The target is a toxin from Pseudomonadota, or possibly one domain of it. Its site is mostly helical, with aromatic and aliphatic side chains among charged ones, and includes a short stretch of strand. The binder is a 120-residue nanobody.

Target sequence: MLKIHTQALAKQDLKNIWLYSFNNWGEVQADRYFDELNAAFALIAENPELGFACDYIREGYRQFHINRHLVFYRVTATKIHIVRVLHDSMNYTAHL

Starting nanobody: QLQLVESGGGLVQAGGSMRLSCAASGTVDLYYAGWHRQAPGKQRELVARIIFGVISYDDSVKGRFTISRDNTKNTVYLQMNSLKVEDTAVYYCAANDDDNDFLILRYFYWGQGTQVTVSS

Predicted structure:
Amino acid sequence: MLKIHTQALAKQDLKNIWLYSFNNWGEVQADRYFDELNAAFALIAENPELGFACDYIREGYRQFHINRHLVFYRVTATKIHIVRVLHDSMNYTAHL
Amino acid sequence: QLQLVESGGGLVQAGGSMRLSCAASGTVDLYYAGWHRQAPGKQRELVARIIFGVISYDDSVKGRFTISRDNTKNTVYLQMNSLKVEDTAVYYCAANDDDNDFLILRYFYWGQGTQVTVSS
């Protein structure tokens, strides 16, 4: 099982997601949404090929849809790199 | 690997004060830091936490307890005032660090715990 590494921009994405959820729906809902994101990360760690290949956006990238967000990641020999976590309404090309 | 060492626990009379410390080793930044407690026969419960700069408290300790951290010493504190007998528990420090996948909150590093006993 490959170890997950969350890249700096993805960490900022996750922080913004939690804060947005907290400010709009409160702490319980923000934590619950993070539980869903954690479950998605765990699924990717167990099955790195689970996400759809999106080489047309960036070579070697895969995307996994969870709730209202897409997890963009790439797989190396030793790690799964979480590159971005973007809202599903965003223009992904502009942010990748 | 992140290691957490709690200190500051002991015996105190009701109405008294006590400060717990949690020294973290091997890290520069903590994204999640919190204090949990476990009273005899009860499940471990969250007391106070700092997550993404947001501080929150369990209702039972609001106004009496204050969580803080000193980033220069990589230490998290719990100032406990107006202590009650029902605050008696083993207090555990929990944290995550920058070198870990902090989104996966289920892999908190935990200290060994420090006993707090409040006598009437």

Every structure and effect on binding here comes from computation, not experiment. Numbering is sequential along each chain, with no antibody scheme.

At the start, the binder's CDR2 loop meets target K15, W18, F22, E27, D31 and F34, while CDR3 reaches I4, K11, L14, F34 and N38. Each mutant is built on the best design so far and compared with it.

## Mutant 1: D101S/F102L

The predicted effect of D101S/F102L on binding is neutral. In CDR3, D101 rests against target I4, which serine only brushes. L102 now contacts target I4 and F41, where phenylalanine had no steady partner, so losses and gains may cancel. The starting design stays.

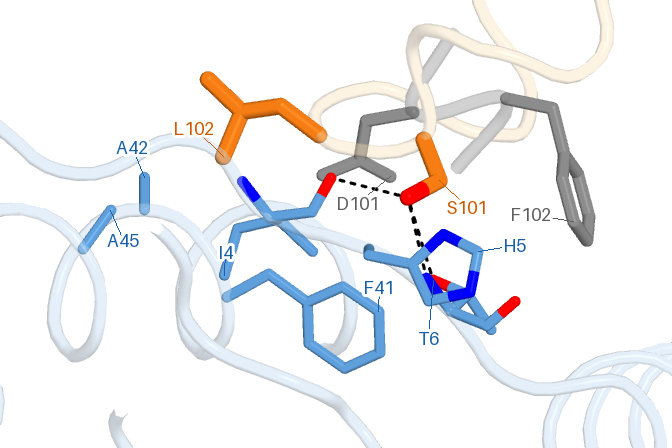
D101S/F102L near target I4 and F41, with old side chains gray, new ones orange and target residues blue. Only one of the repeated predictions is pictured each time, with dashes for its possible hydrogen bonds; the discussion ignores those that don't recur across predictions.

## Mutant 2: F102G/L103G

With F102G/L103G applied, binding is expected to be maintained. Binder position 103 loses its packing against target L14 and F34 and its backbone hydrogen bond to N38. The pose shifts and binder I104 takes over L14, which may compensate.

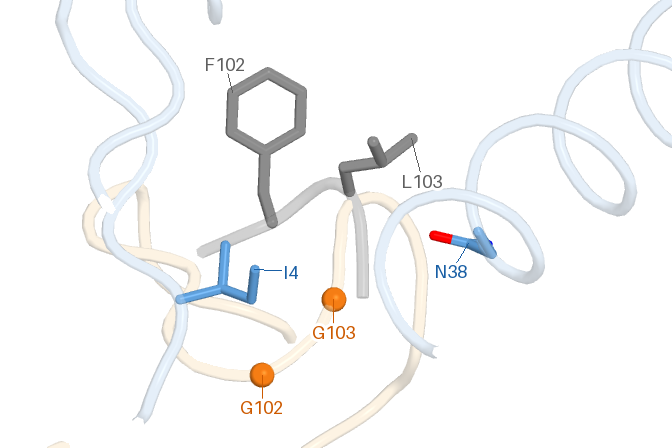
F102G/L103G near target I4 and N38.

## Mutant 3: Y31W/R49Q

In the presence of Y31W/R49Q, modelled binding appears greatly diminished. Y31 in CDR1 only grazes target K11, but R49 in CDR2 forms salt bridges with target E27 and D31, which neutral glutamine cannot do. The mutant has no reliable pose, and neither change can be blamed alone.

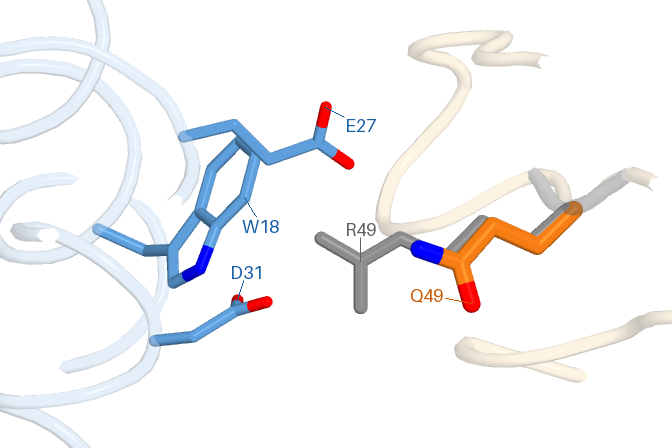
R49Q overlaid on the earlier pose, with target W18, E27 and D31.

## Mutant 4: F52S

When it comes to F52S, predicted binding gets much worse. The CDR2 phenylalanine lies against target K15, W18 and F34, and with serine the binder cannot be placed confidently. A small polar group probably cannot cover this aromatic patch.

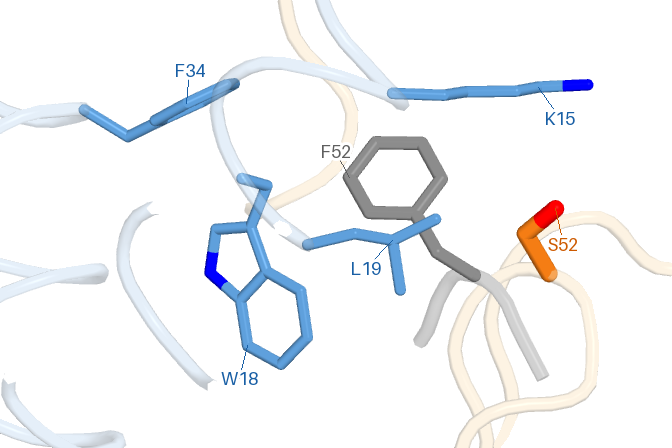
F52S near target K15, W18, L19 and F34.

## Mutant 5: S56Y/L103R

Due to S56Y/L103R, the modelled interaction is severely undermined. CDR2 loses the hydrogen bond from S56 to target E27. Arginine at binder position 103 gives up leucine's contacts and merely skims target N38. Either loss could contribute.

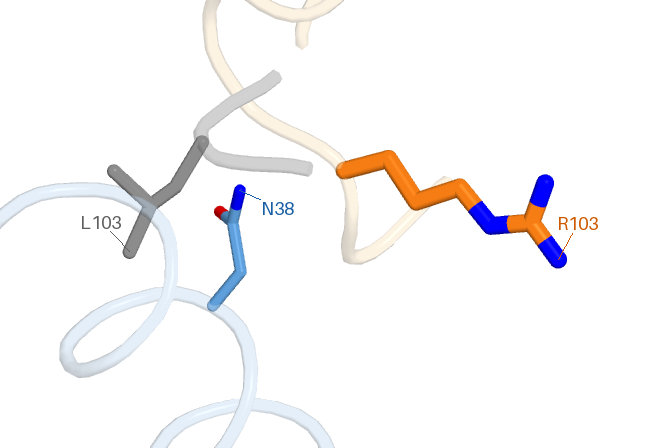
L103R beside target N38.

## Mutant 6: L105H

The computed effect of L105H on binding is neutral. This CDR3 leucine touches target F34, whereas histidine just reaches D31. The leucine's contact therefore seems dispensable.

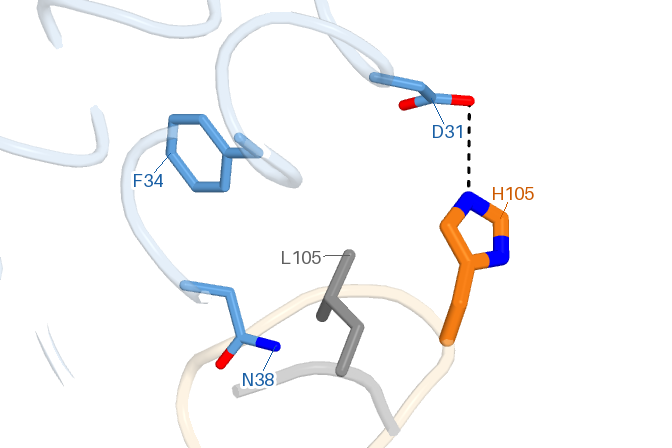
L105H near target D31, F34 and N38.

## Mutant 7: L103S

With L103S applied, predicted binding is maintained. Serine loses target L14 and F34 and hardly meets N38, but binder I104 picks up F34. Again, a neighbor seems to cover for the missing leucine.

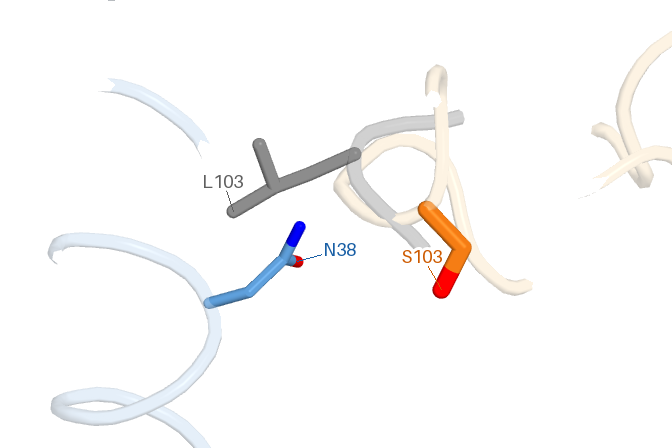
L103S beside target N38.

## Mutant 8: R49N

In the presence of R49N, computed binding appears sharply diminished. No dependable pose emerges. Asparagine is short and uncharged, so this single change suggests that arginine's reach to acidic target E27 and D31 matters.

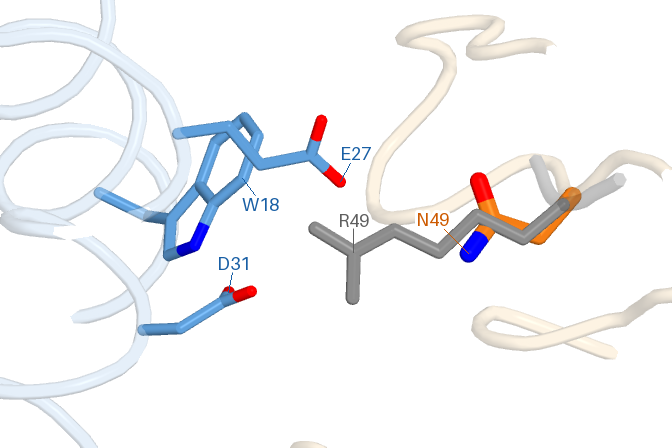
R49N near target W18, E27 and D31.

## Mutant 9: V54Y

Now, when it comes to V54Y, predicted binding gets worse. The CDR2 valine sits against target W18 and F22. Tyrosine keeps W18 but trades F22 for L19, perhaps because its ring is too large for valine's place.

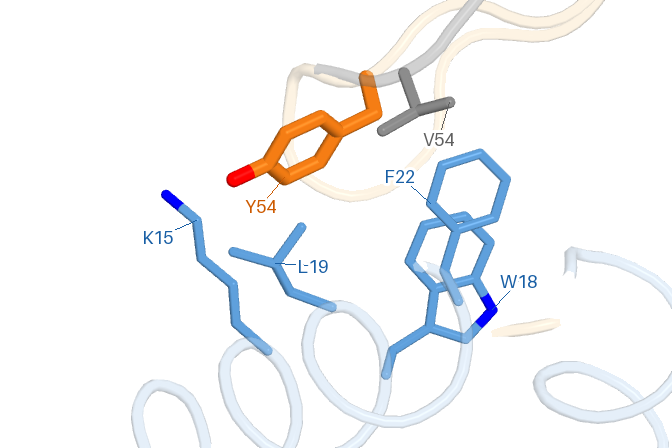
V54Y near target W18, L19 and F22.

## Mutant 10: V54M

Due to V54M, the computed interaction is strongly undermined. Methionine retains target W18 and F22 and adds L19, so the contacts do not explain the loss. Both replacements suggest a preference for valine's compact, branched shape.

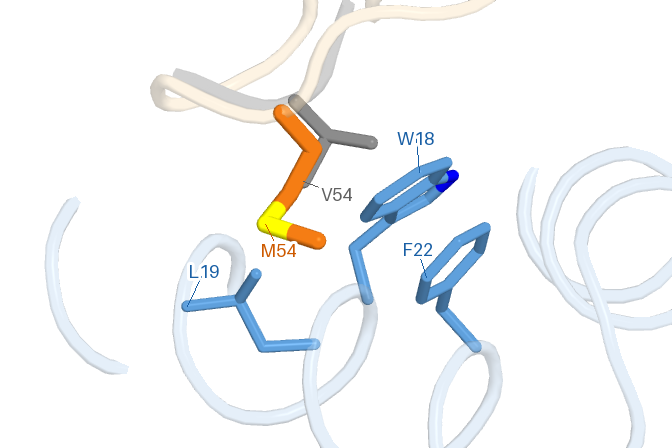
V54M near target W18, L19 and F22.

## Mutant 11: S56G/D98P

The predicted effect of S56G/D98P on binding is negative. Glycine drops the hydrogen bond to target E27. In CDR3, proline loses aspartate's salt bridge and backbone hydrogen bond to target K11. New contacts from binder F102 to target A45 and binder I104 to target L14 apparently fall short of compensating.

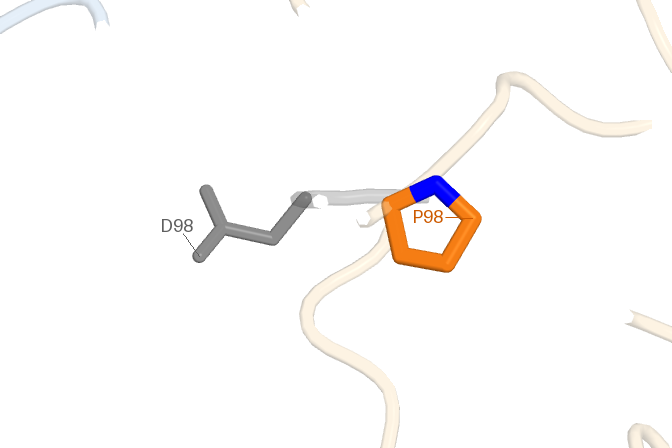
D98P, with no target residue close enough to draw.

## Mutant 12: R49K/L103Y

With R49K/L103Y applied, binding is expected to be reduced. Lysine keeps the salt bridges to target E27 and D31 but no longer packs against E27. Tyrosine sheds leucine's contacts and only brushes target N38, while binder I104 gains target L14. This pair cannot show which change is costly.

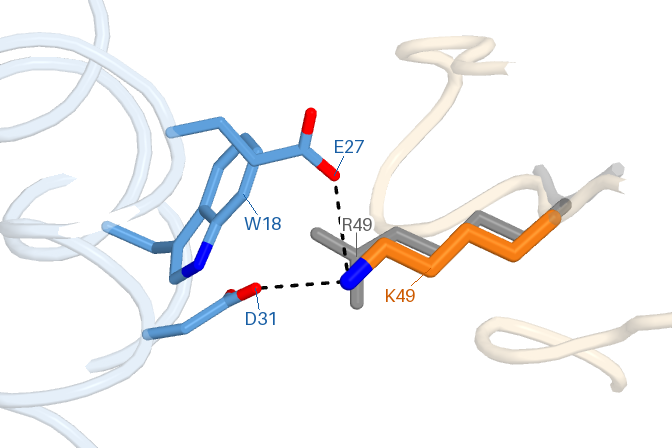
R49K in the double mutant, near target W18, E27 and D31.

## Mutant 13: F52G/I104V

In the presence of F52G/I104V, modelled binding appears much diminished, and the pose is uncertain. Glycine removes the ring that meets target K15, W18 and F34, while valine shortens a CDR3 side chain touching target N38. F52S makes the missing ring the likelier cause, though I104V is not isolated.

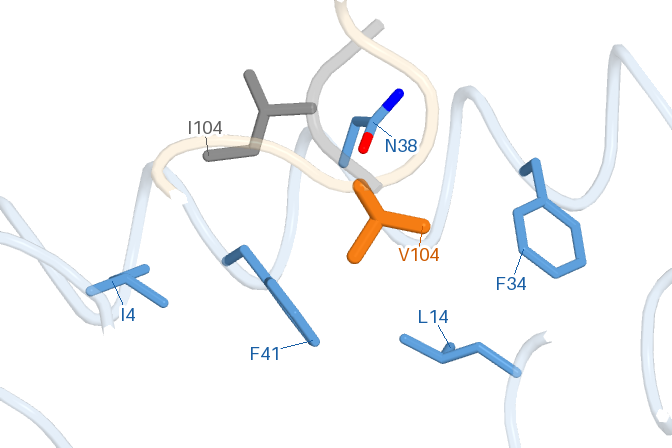
I104V near target L14, F34 and N38.

## Mutant 14: R49K

When it comes to R49K alone, predicted binding gets far worse. Lysine preserves both salt bridges and the packing against target E27, so the contacts leave this unexplained, as they do the milder loss alongside L103Y. Arginine's flat guanidinium group may offer a geometry that charge alone cannot. The starting design remains the best design so far.

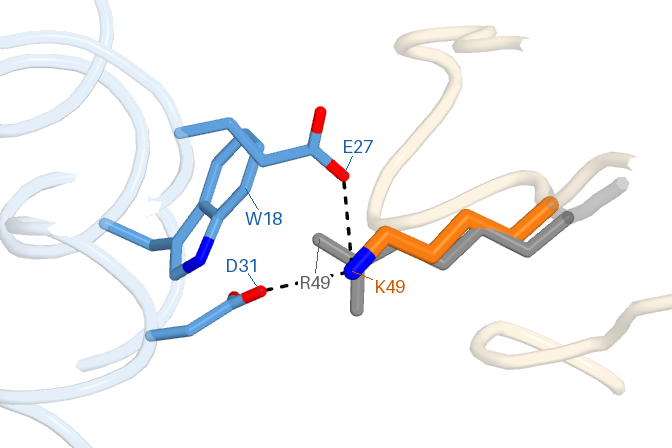
R49K near target W18, E27 and D31.

## Mutant 15: D98F

Due to D98F, the modelled interaction is reinforced. Aspartate's polar bonds to target K11 give way to a ring lying against K11 and L14. Lysine has a long hydrocarbon stem, which with leucine plausibly makes a good hydrophobic seat. The pose also shifts, bringing binder F52, D101 and I104 against target L19, K3 and L14, respectively. D98F is carried forward.

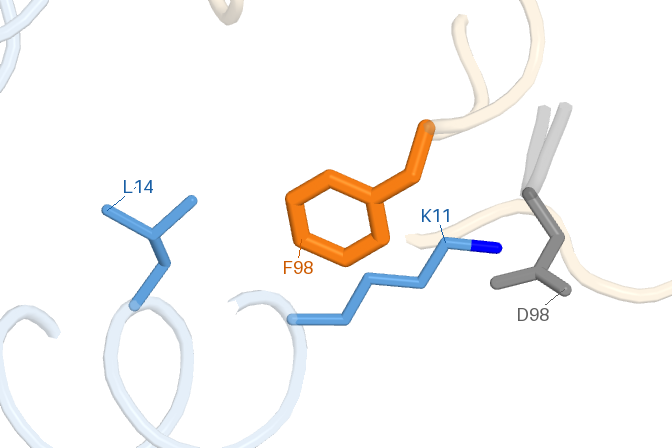
D98F near target K11 and L14.

## Mutant 16: S56R

The computed effect of S56R on binding is negative. Serine's hydrogen bond to target E27 becomes a salt bridge with added packing, which does not explain a loss. Binder R49 already engages E27, so a second arginine may crowd or repel it.

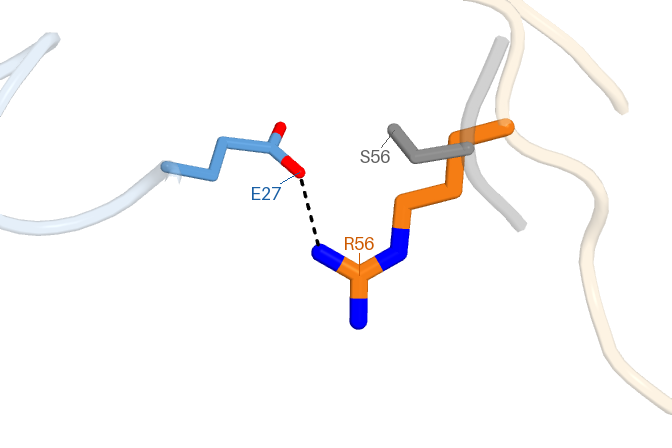
S56R beside target E27.

## Mutant 17: D101I/R106H

With D101I/R106H applied, predicted binding is enhanced. In the D98F design, binder D101 touches target K3 and forms a salt bridge with K79. Isoleucine instead meets target F41, a natural hydrophobic partner. Also in CDR3, position 106 swaps a faint contact with target N38 for faint ones with D31 and D35.

As the pose shifts, binder Y31 gains target F34, binder F52 gains target L14, and binder F98 makes a backbone hydrogen bond to target T6. Binder I104 and L105 release target L14 and F34, respectively. Neither change can be credited alone, and both are carried forward.

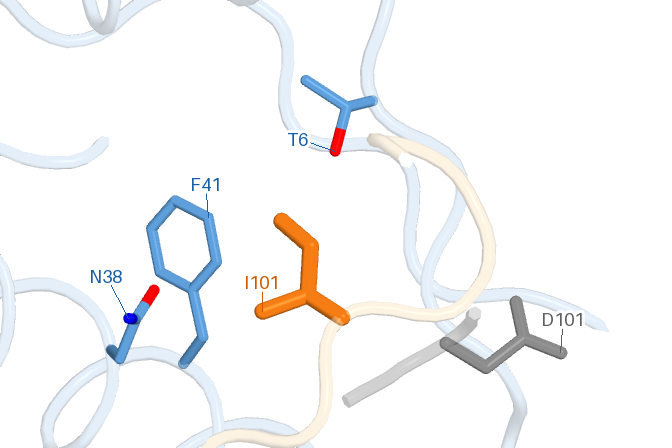
D101I near target T6, N38 and F41.

## Mutant 18: I51L

In the presence of I51L, computed binding appears diminished. Both side chains at this CDR2 position touch target W18, and binder L105 regains target F34, so the contacts offer no explanation. Isoleucine's branching may simply fit better.

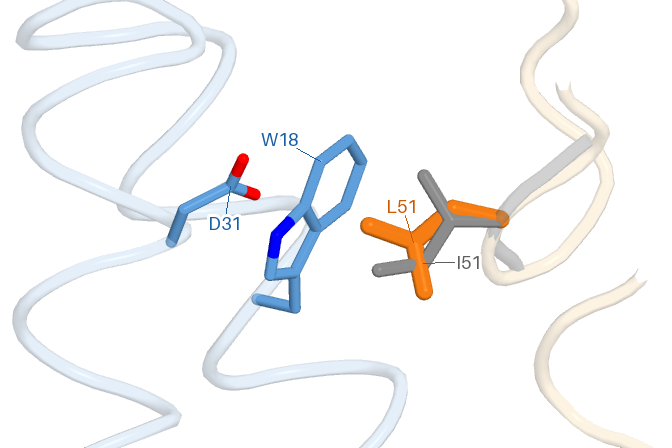
I51L near target W18 and D31.

## Mutant 19: I104L

Now, when it comes to I104L, predicted binding stays about where it was. Binder I104 has no steady partner by this stage, while leucine reaches target D35, and binder F102 gains target I4, F41 and A42. These contacts bring no clear benefit, and the change is not kept.

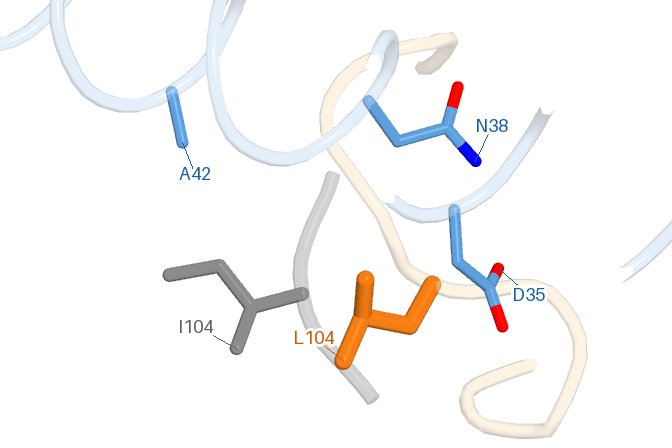
I104L near target D35, N38 and A42.

## What the predictions favor

The best design overall is D98F/D101I/R106H, with a confidently modelled interface and far better predicted binding than the start.

Final nanobody: QLQLVESGGGLVQAGGSMRLSCAASGTVDLYYAGWHRQAPGKQRELVARIIFGVISYDDSVKGRFTISRDNTKNTVYLQMNSLKVEDTAVYYCAANDFDNIFLILHYFYWGQGTQVTVSS

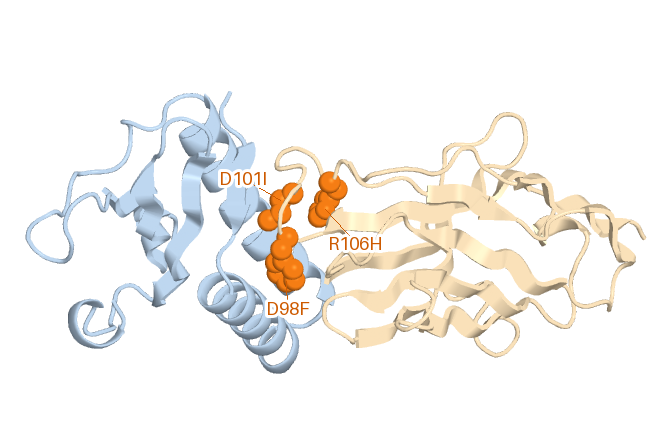
The final complex, with the target pale blue, the binder pale orange and the changed side chains as orange spheres.

The predictions favor keeping the CDR2 contacts intact. Binder position 49 calls for arginine facing target E27 and D31, and even lysine is a poor substitute. Position 52 favors phenylalanine against target L14, K15, W18 and F34. Beta-branched binder I51 and V54 suit target W18, with the valine also meeting F22. Serine at 56 appears to suit target E27, though only its replacement by arginine is tested alone.

In CDR3, the predictions favor phenylalanine at 98 against target T6, K11 and L14, and isoleucine at 101 against target F41, accompanied by binder H106. Binder positions 102 to 105 tolerate several changes without gain. The changes to avoid are shrinking 52, enlarging 54, altering the branching at 51, replacing R49 and placing another arginine at 56.